# A helical minibinder for Catellatospora immunity protein 7

A methionine on one target helix sits among several side chains of the starting binder, with acidic loops nearby. The target is immunity protein 7 of a polymorphic toxin system from Catellatospora, possibly a single domain of it, and the binder has 64 residues.

Target sequence: MEEWITTAERLLTEPYAAAVTHRTDGIAEPGLHVAYLMTSQDFYDEDDHEAAESVLREYEAACGGLIAALTERWGPSERIDLGEILDSSMRGHEPTPLTAYLCNVAGGAAPLWRRGDRHVSVVVAWEDRELPVVLTLAVGRH

Starting binder: MTEFEREMQFAMSVPDELKHPAARYVIAKLQYERAGDLEGFEAYRARYKARLERRYPGIPIVLR

Folding the sequences together gives this model.
């Protein structure tokens, strides 16, 4: 837990990358930092459905613990509705790198903390059902 | 009209049930283009096409 909070605080001050870099532990790109805090196995086989549900529950519990810890340190988060971000984009409003990432990897709503000129979110990311489930920490400008 | 506005307007010609999937695609596509990550985009497009075909069986899915 303290390692994840230390990562969040580091990314709040780390300069953004000039170009996209994909690493085993995250993504760095202009206007966005992503850290992978937990990464599951793949789910290639259709028989892995029960395993995927168990992994999602575990990752959602870990995400809830991190949200509680960040709330204790930074106060309550704002709630960002990802469906509303998509609706706004459909009207021509380009999302920020952070909100674009969240819409791509998650659904529903996500917590959002403003920390100076940056925002922090944490979500359980599952881009596609055969890919790993990932607990992600995302930091970007608004 | 920005490139984002143009791409999104064009993508919104689909039936209502496909509008959110289409919006997600435009957002992702433009992120890959700005990153210059053509290989990543091609892999994403193939996965996304396959996901939409599973979700909407019988609808031909064409992604630009």
């Amino acid at each position: 837990m303290e390692e994840w909070i230390t990562t969040a605080e580091r990314l709040l001050t780390e300069p953004y990358a000039a170009a996209v870099t994909h690493r085993t532990d995250g993504i760095a790109e202009p206007g966005l930092h992503v850290a992978y805090l937990m990464t599951s196995q793949d789910f290639y086989d259709e028989d892995d459905h029960e395993a995927a549900e168990s992994v999602l529950r575990e990752y959602e519990a870990a995400c809830g613990g991190l949200i509680a810890a960040l709330t204790e340190r930074w106060g309550p988060s704002e709630r960002i509705d990802l469906g509303e971000i998509l609706d706004s984009s459909m009207r021509g409003h380009e999302p920020t790198p952070l909100t674009a990432y969240l819409c791509n990897v998650a659904g529903g709503a996500a917590p959002l903390w403003r920390r100076g000129d940056r925002h922090v979110s944490v979500v359980v990311a599952w881009e596609d059902r055969e890919l790993p489930v990932v607990l992600t920490l995302a930091v970007g400008r608004h | 009209m920005t490139e984002f506005e143009r791409e999104m307007q064009f993508a919104m010609s689909v039936p209502d049930e496909l509008k959110h999937p289409a919006a997600r695609y435009v957002i992702a596509k433009l992120q890959y283009e700005r990153a210059g990550d053509l290989e990543g985009f091609e892999a994403y497009r193939a996965r996304y096409k396959a996901r939409l075909e599973r979700r909407y069986p019988g609808i031909p899915i064409v992604l630009r």

The structures and each change's effect on binding are computational predictions, not measurements. Each mutant is compared with the parent sequence, meaning the best design so far. Target residues are labelled as such, and all others belong to the binder.

At the start, binder helices 1 and 2 surround target Met90, Phe4 lies along the adjoining target loop, and arginines on helix 3 pair with target Glu127 and Asp128.

## The target's Ser89–Pro95 stretch and Asn104

Phe4His/Ala28Ser is expected to hurt. Phe4 rests against target Ser89 and Gly92 through Pro95, whereas the smaller, more polar histidine reaches only target Glu94 and Pro95. Ser28 gains a hydrogen bond to target Asn104, apparently too little to compensate.

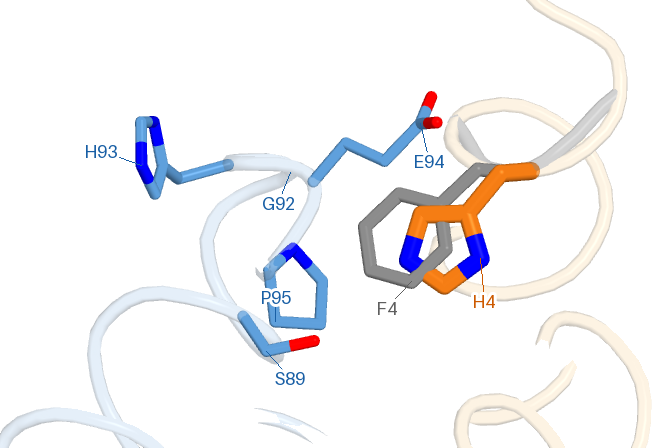
Phe4His beside target Ser89 and Gly92 through Pro95, with the old side chain gray, the new one orange and target residues blue. Throughout, dashed lines are the polar contacts of just the one model drawn; the description keeps to bonds found in a majority of the models.

With Arg34Asp/Tyr44Phe, predicted affinity falls sharply, and no reliable bound arrangement emerges. Arg34 forms a salt bridge with target Glu94 in the parent sequence, so aspartate plausibly turns attraction into repulsion. Tyr44, which loses its hydroxyl, only grazes target Asn104 beforehand.

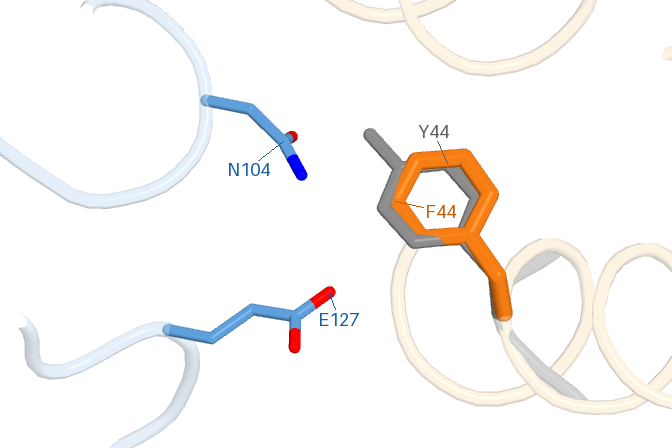
Tyr44Phe laid onto the parent pose, near target Asn104 and Glu127.

The calculation strongly disfavors Arg24Trp/Tyr44Arg. Tryptophan keeps Arg24's hydrogen bond to the backbone of target Cys103 but loses its packing against target Leu86. Arg44 gains a salt bridge to target Glu127, while Arg47 leaves target Leu131. The lost packing may matter, though the contacts do not fully explain so large a drop.

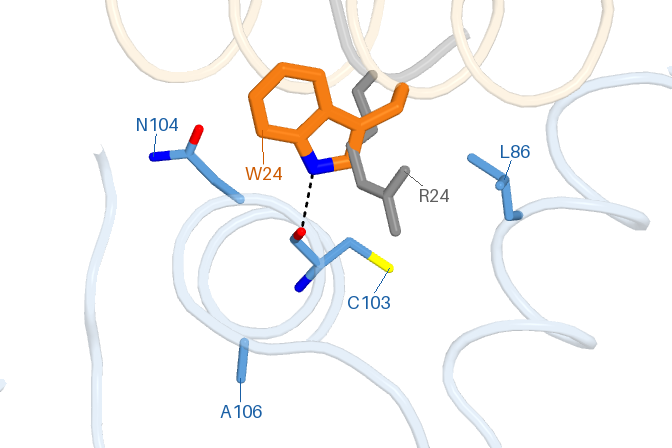
Arg24Trp among target Leu86, Cys103 and Asn104.

Predicted affinity falls for Phe4His/Ala23Asp. The binder docks differently: His4 has no lasting contact, and Asp23 pairs with target Arg129. Ala23 sits against target Met90 in the parent sequence, a nonpolar spot that probably accommodates a charge poorly.

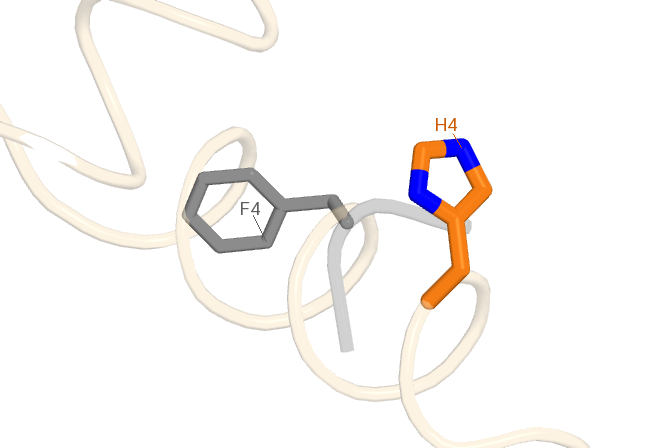
Phe4His with the old binder laid onto the new pose, and no target residue near enough to draw.

Glu5Asn/Met8Ser is expected to hurt badly, and the binder cannot be placed with confidence. In the parent sequence, Glu5 touches target Gly92 and Met8 covers target Ser89 and Met90. Serine is probably too short and polar to supply that cover, although the two changes are not tested separately.

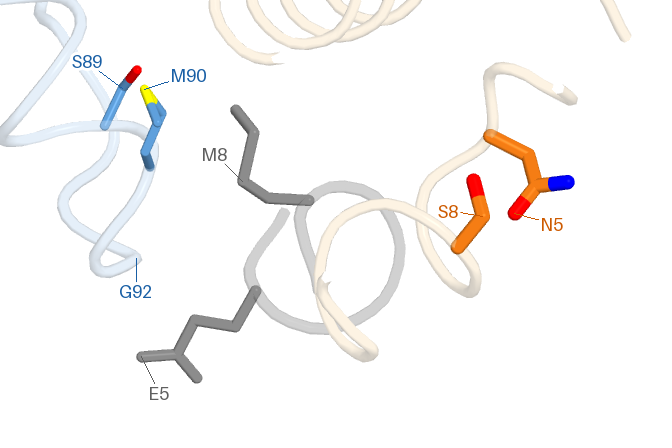
Met8Ser and Glu5Asn laid onto the parent pose, by target Ser89, Met90 and Gly92.

## Target Glu94 and the Met90 helix

Leu30Arg/Arg51His is favored by the calculation and becomes the parent sequence. Leu30 has no stable contact, but arginine lies against target Glu94 and forms a salt bridge with it. Arg34 also gains contacts with target Pro95 and Pro97. His51 gives up a hydrogen bond to the backbone of target Glu127 and only brushes target Asp128, so the gain plausibly arises around target Glu94.

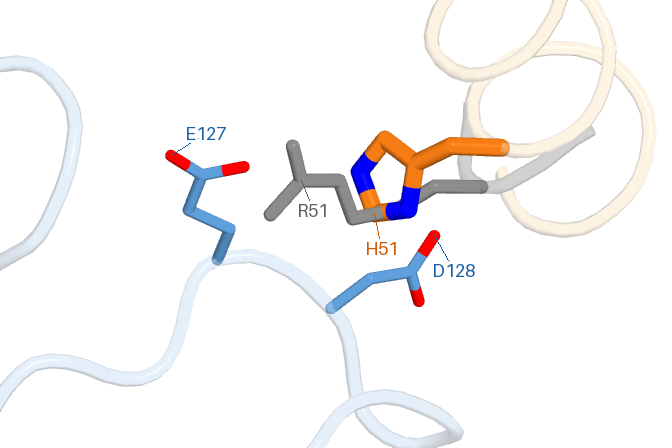
Arg51His next to target Glu127 and Asp128.

Predicted affinity rises with Met12Leu/His20Lys, and both changes carry forward. Like the residues they replace, Leu12 touches target Met90 and Lys20 lies across target Leu86 and Met90. Leucine and the hydrocarbon stem of lysine may fit this nonpolar patch better, but the unchanged contacts leave the gain unexplained.

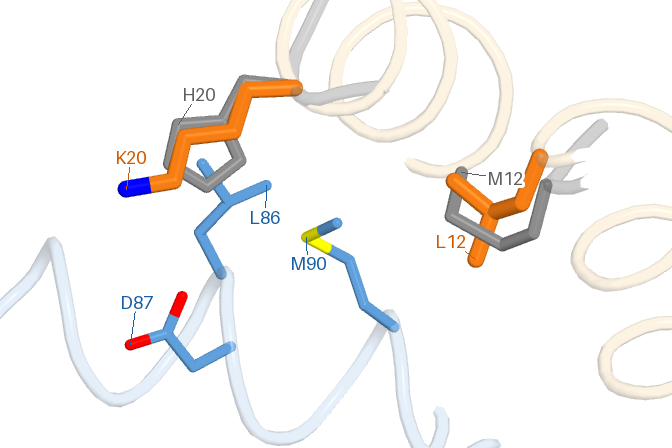
His20Lys and Met12Leu around target Leu86, Asp87 and Met90.

Arg24His/Arg30Leu/Arg34Gln/Asp37Gln is heavily disfavored by the calculation. Both salt bridges to target Glu94 disappear, leaving packing from Leu30 and a hydrogen bond from Gln34. Gln37 loses the hydrogen bond to target His22, and Arg47 its bridge to target Glu127. His24 adds hydrogen bonds to target Asn104, but neutral contacts seem a poor exchange for charge pairs on this acidic surface.

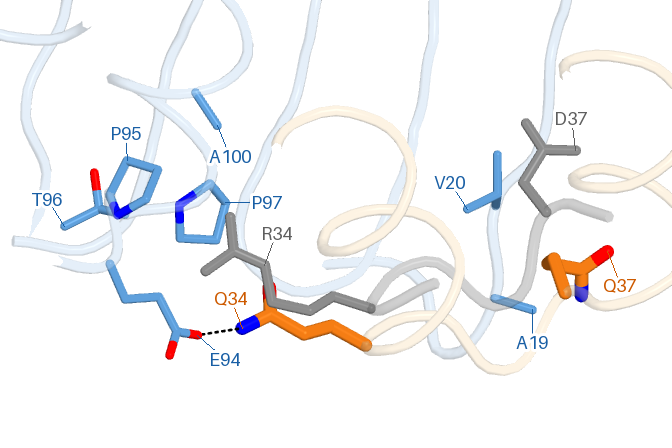
Arg34Gln and Asp37Gln with target Ala19, Val20, Glu94 and Pro97.

Phe4Ser/Lys19Met/Lys20Arg/Arg24Asn brings a steep fall in predicted affinity, with no dependable model of the complex. Serine removes the ring that lies along the target loop, and both residues resting on target Leu86, Lys20 and Arg24, change together. Either could be responsible, while Lys19 has only a marginal contact with target Met90 to lose.

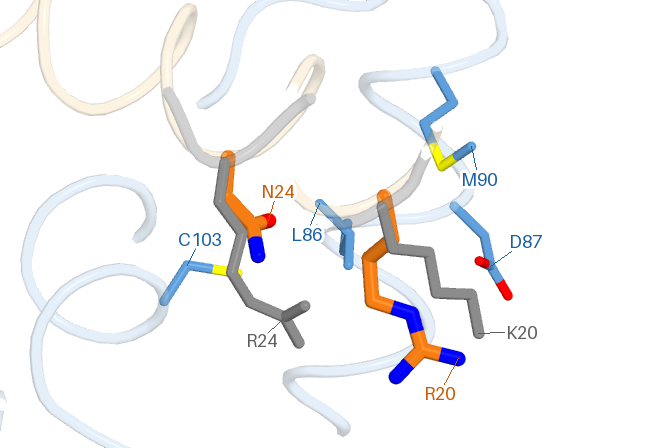
Arg24Asn and Lys20Arg laid onto the parent pose, near target Leu86, Asp87, Met90 and Cys103.

## Helices 2 and 3 and the target's Glu127 loop

Arg24Lys/Ile27Leu/Arg47Ala/Arg54Met is expected to hurt greatly, and its placement is uncertain. It removes the charges that pair Arg47 with target Glu127 and Arg54 with target Asp128 and Glu130. The conservative changes may also cost something, since Arg24 leans on target Leu86 and Ile27 fits among target Ser89, Pro95 and Ala100.

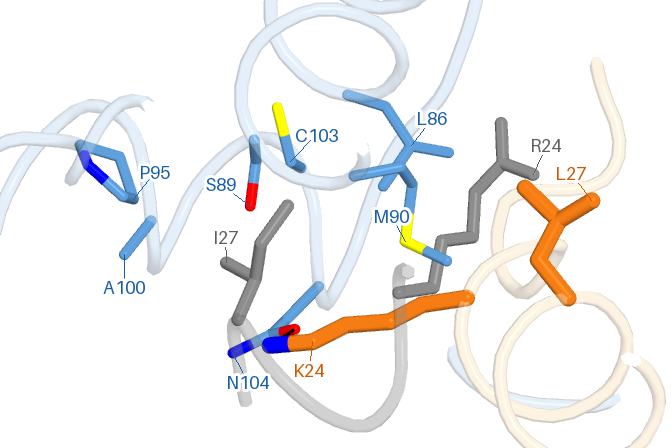
Arg24Lys and Ile27Leu facing target Leu86, Ser89, Pro95 and Ala100.

Val26Leu/Glu33Phe/Lys49Arg/His51Arg is expected to help, and all four changes enter the parent sequence. Where histidine hardly reaches the target, the restored Arg51 bonds to the backbone of target Glu127 and forms a salt bridge with target Asp128. The other three positions make no sustained contact before or after. Elsewhere, Lys20 pairs with target Asp87 and Tyr44 engages target Asn104 and Glu127, while Arg34 loses some contacts. Arg51 is a plausible contributor, but its effect is not isolated.

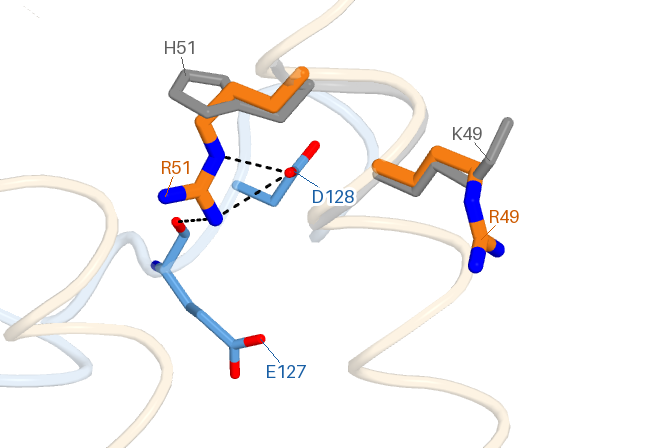
His51Arg and Lys49Arg, shown with target Glu127 and Asp128.

For Phe4Arg/Arg54His, predicted affinity drops a long way and no convincing complex is found. Arg54 by now only skims target Asp128, whereas Phe4 covers target Ser89 and Gly92 through Glu94. Replacing that flat ring with a flexible, charged chain seems the likelier cause.

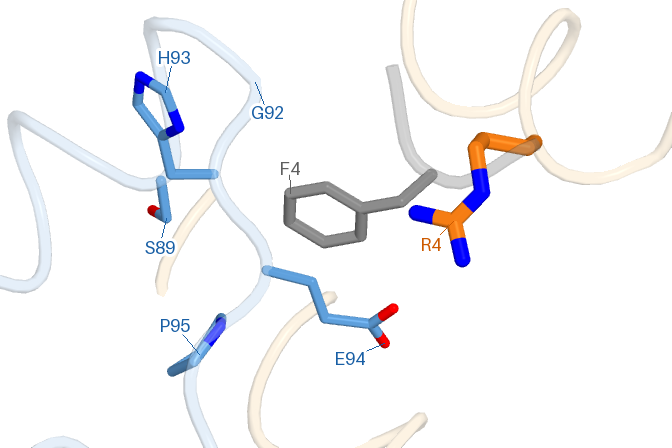
Phe4Arg laid onto the parent pose, along target Ser89 and Gly92 through Pro95.

Met8Ser/Arg51Glu is strongly disfavored by the calculation, which yields no trustworthy pose. Shortening Met8 again threatens its packing against target Ser89 and Met90. Glutamate also puts a negative charge where Arg51 meets target Glu127 and Asp128, which would probably repel it.

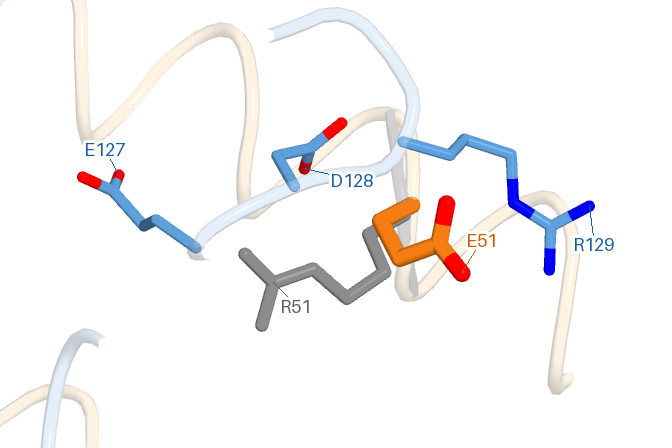
Arg51Glu laid onto the parent pose, beside target Glu127, Asp128 and Arg129.

## The target's Gly92 loop and Glu29 edge

A large fall in predicted affinity follows Phe4Ile/Gln31Arg. Arg31 turns a hydrogen bond with target Glu29 into a salt bridge and lies against target Ala100 and Tyr101. Of Phe4's partners, however, isoleucine keeps only target Gly92. Glu5 loses that same glycine, and Leu12 and Lys20 come off target Met90, suggesting that this end of the interface loosens.

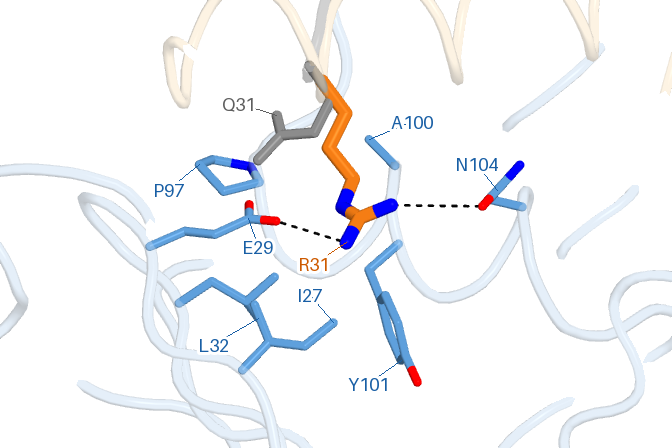
Gln31Arg among target Glu29, Pro97, Ala100 and Tyr101.

Glu5Tyr/Ala28Lys/Ala35Pro/Tyr44Asn is expected to hurt severely, and its contacts cannot be assigned reliably. Proline may distort the end of helix 2, where Ala35 touches target Glu29. Asparagine probably lacks the reach of Tyr44 toward target Asn104 and Glu127, and the larger residues at 5 and 28 could crowd target Gly92 and Asn104.

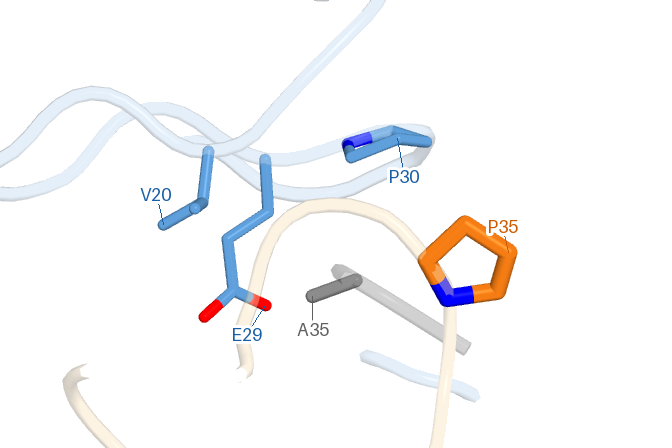
Ala35Pro laid onto the parent pose, near target Val20, Glu29 and Pro30.

The calculation disfavors Phe4His/Leu12Phe/Ala23Trp/Asp37Leu by a wide margin and settles on no clear binding mode. Besides altering Phe4, the mutant puts two bulky rings where Leu12 and Ala23 meet target Met90, possibly overfilling that space. Leucine also cannot make Asp37's hydrogen bond to target His22.

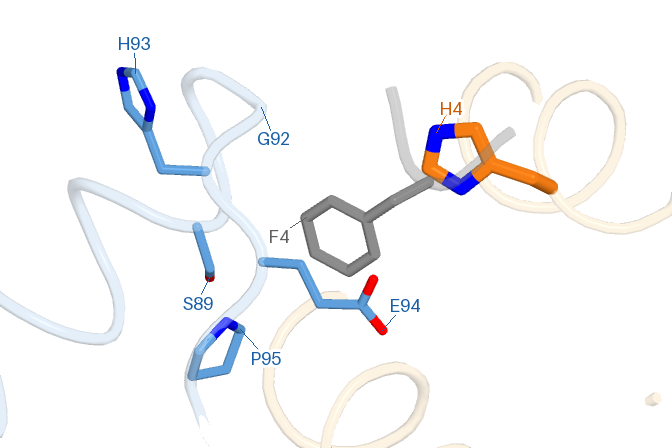
Phe4His laid onto the parent pose, beside target Ser89 and Gly92 through Pro95.

Predicted affinity falls steeply with Arg30Ile/Gln31Glu, leaving the docking unresolved. Isoleucine cannot keep Arg30's salt bridge to target Glu94. Gln31 hydrogen-bonds to target Glu29, so glutamate there would probably set two negative charges side by side.

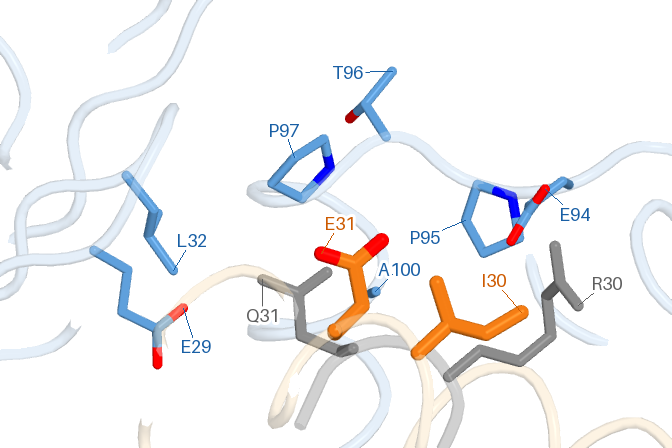
Gln31Glu and Arg30Ile laid onto the parent pose, with target Glu29, Glu94 and Pro97.

Phe4Ile/Ala35Arg is expected to hurt substantially, and no credible pose results. Isoleucine probably covers less of the target's Gly92 loop than the ring does, as modelled earlier. Arginine might complement target Glu29 in charge, yet be too large for the spot that Ala35 fills.

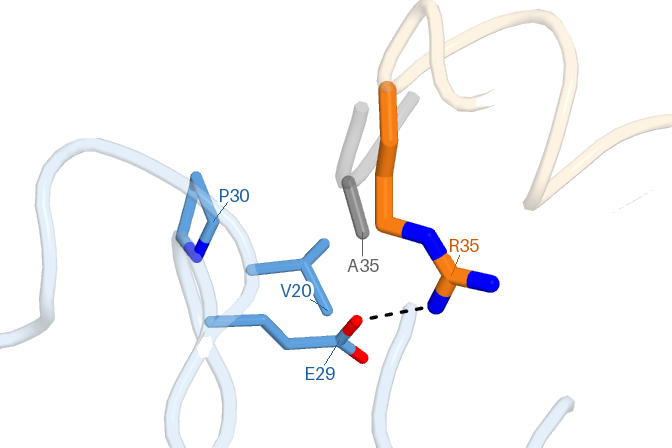
Ala35Arg beside target Val20, Glu29 and Pro30.

## The whole interface

The best design is the parent sequence produced by Val26Leu/Glu33Phe/Lys49Arg/His51Arg. It differs from the start by Met12Leu/His20Lys/Val26Leu/Leu30Arg/Glu33Phe/Lys49Arg, with position 51 back at arginine. The calculation strongly favors it over the starting binder and models its interface confidently.

Final binder: MTEFEREMQFALSVPDELKKPAARYLIAKRQYFRAGDLEGFEAYRARYRARLERRYPGIPIVLR

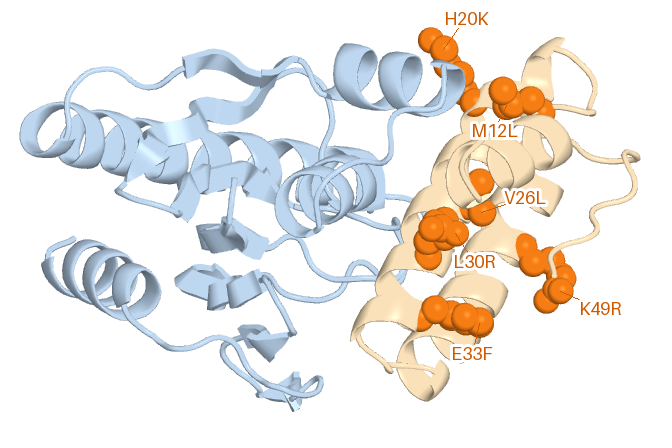
The final complex, with the target pale blue, the binder pale orange and side chains that differ from the start as orange spheres.

Because every mutant combines changes, preferences at single positions are inferences. The predictions favor close packing around target Met90 and its adjoining loop: a flat aromatic Phe4, nonpolar Met8, Leu12 and Ile27, a small Ala23, and the long stems of Lys20 and Arg24 over target Leu86. They also favor positive charge opposite the acids, with Arg30 and Arg34 at target Glu94, Arg47 and Arg51 at target Glu127 and Asp128, and Lys20 at target Asp87. Gln31, Asp37 and Tyr44 supply hydrogen bonds around these patches.

The same predictions argue against replacing Phe4, shortening Met8, enlarging Ala23 or Ala35, stripping away the arginine salt bridges, or placing acids at 31, 34 or 51. New salt bridges are best sought where the existing packing survives, since several mutants gain one, lose packing and still fall in predicted affinity.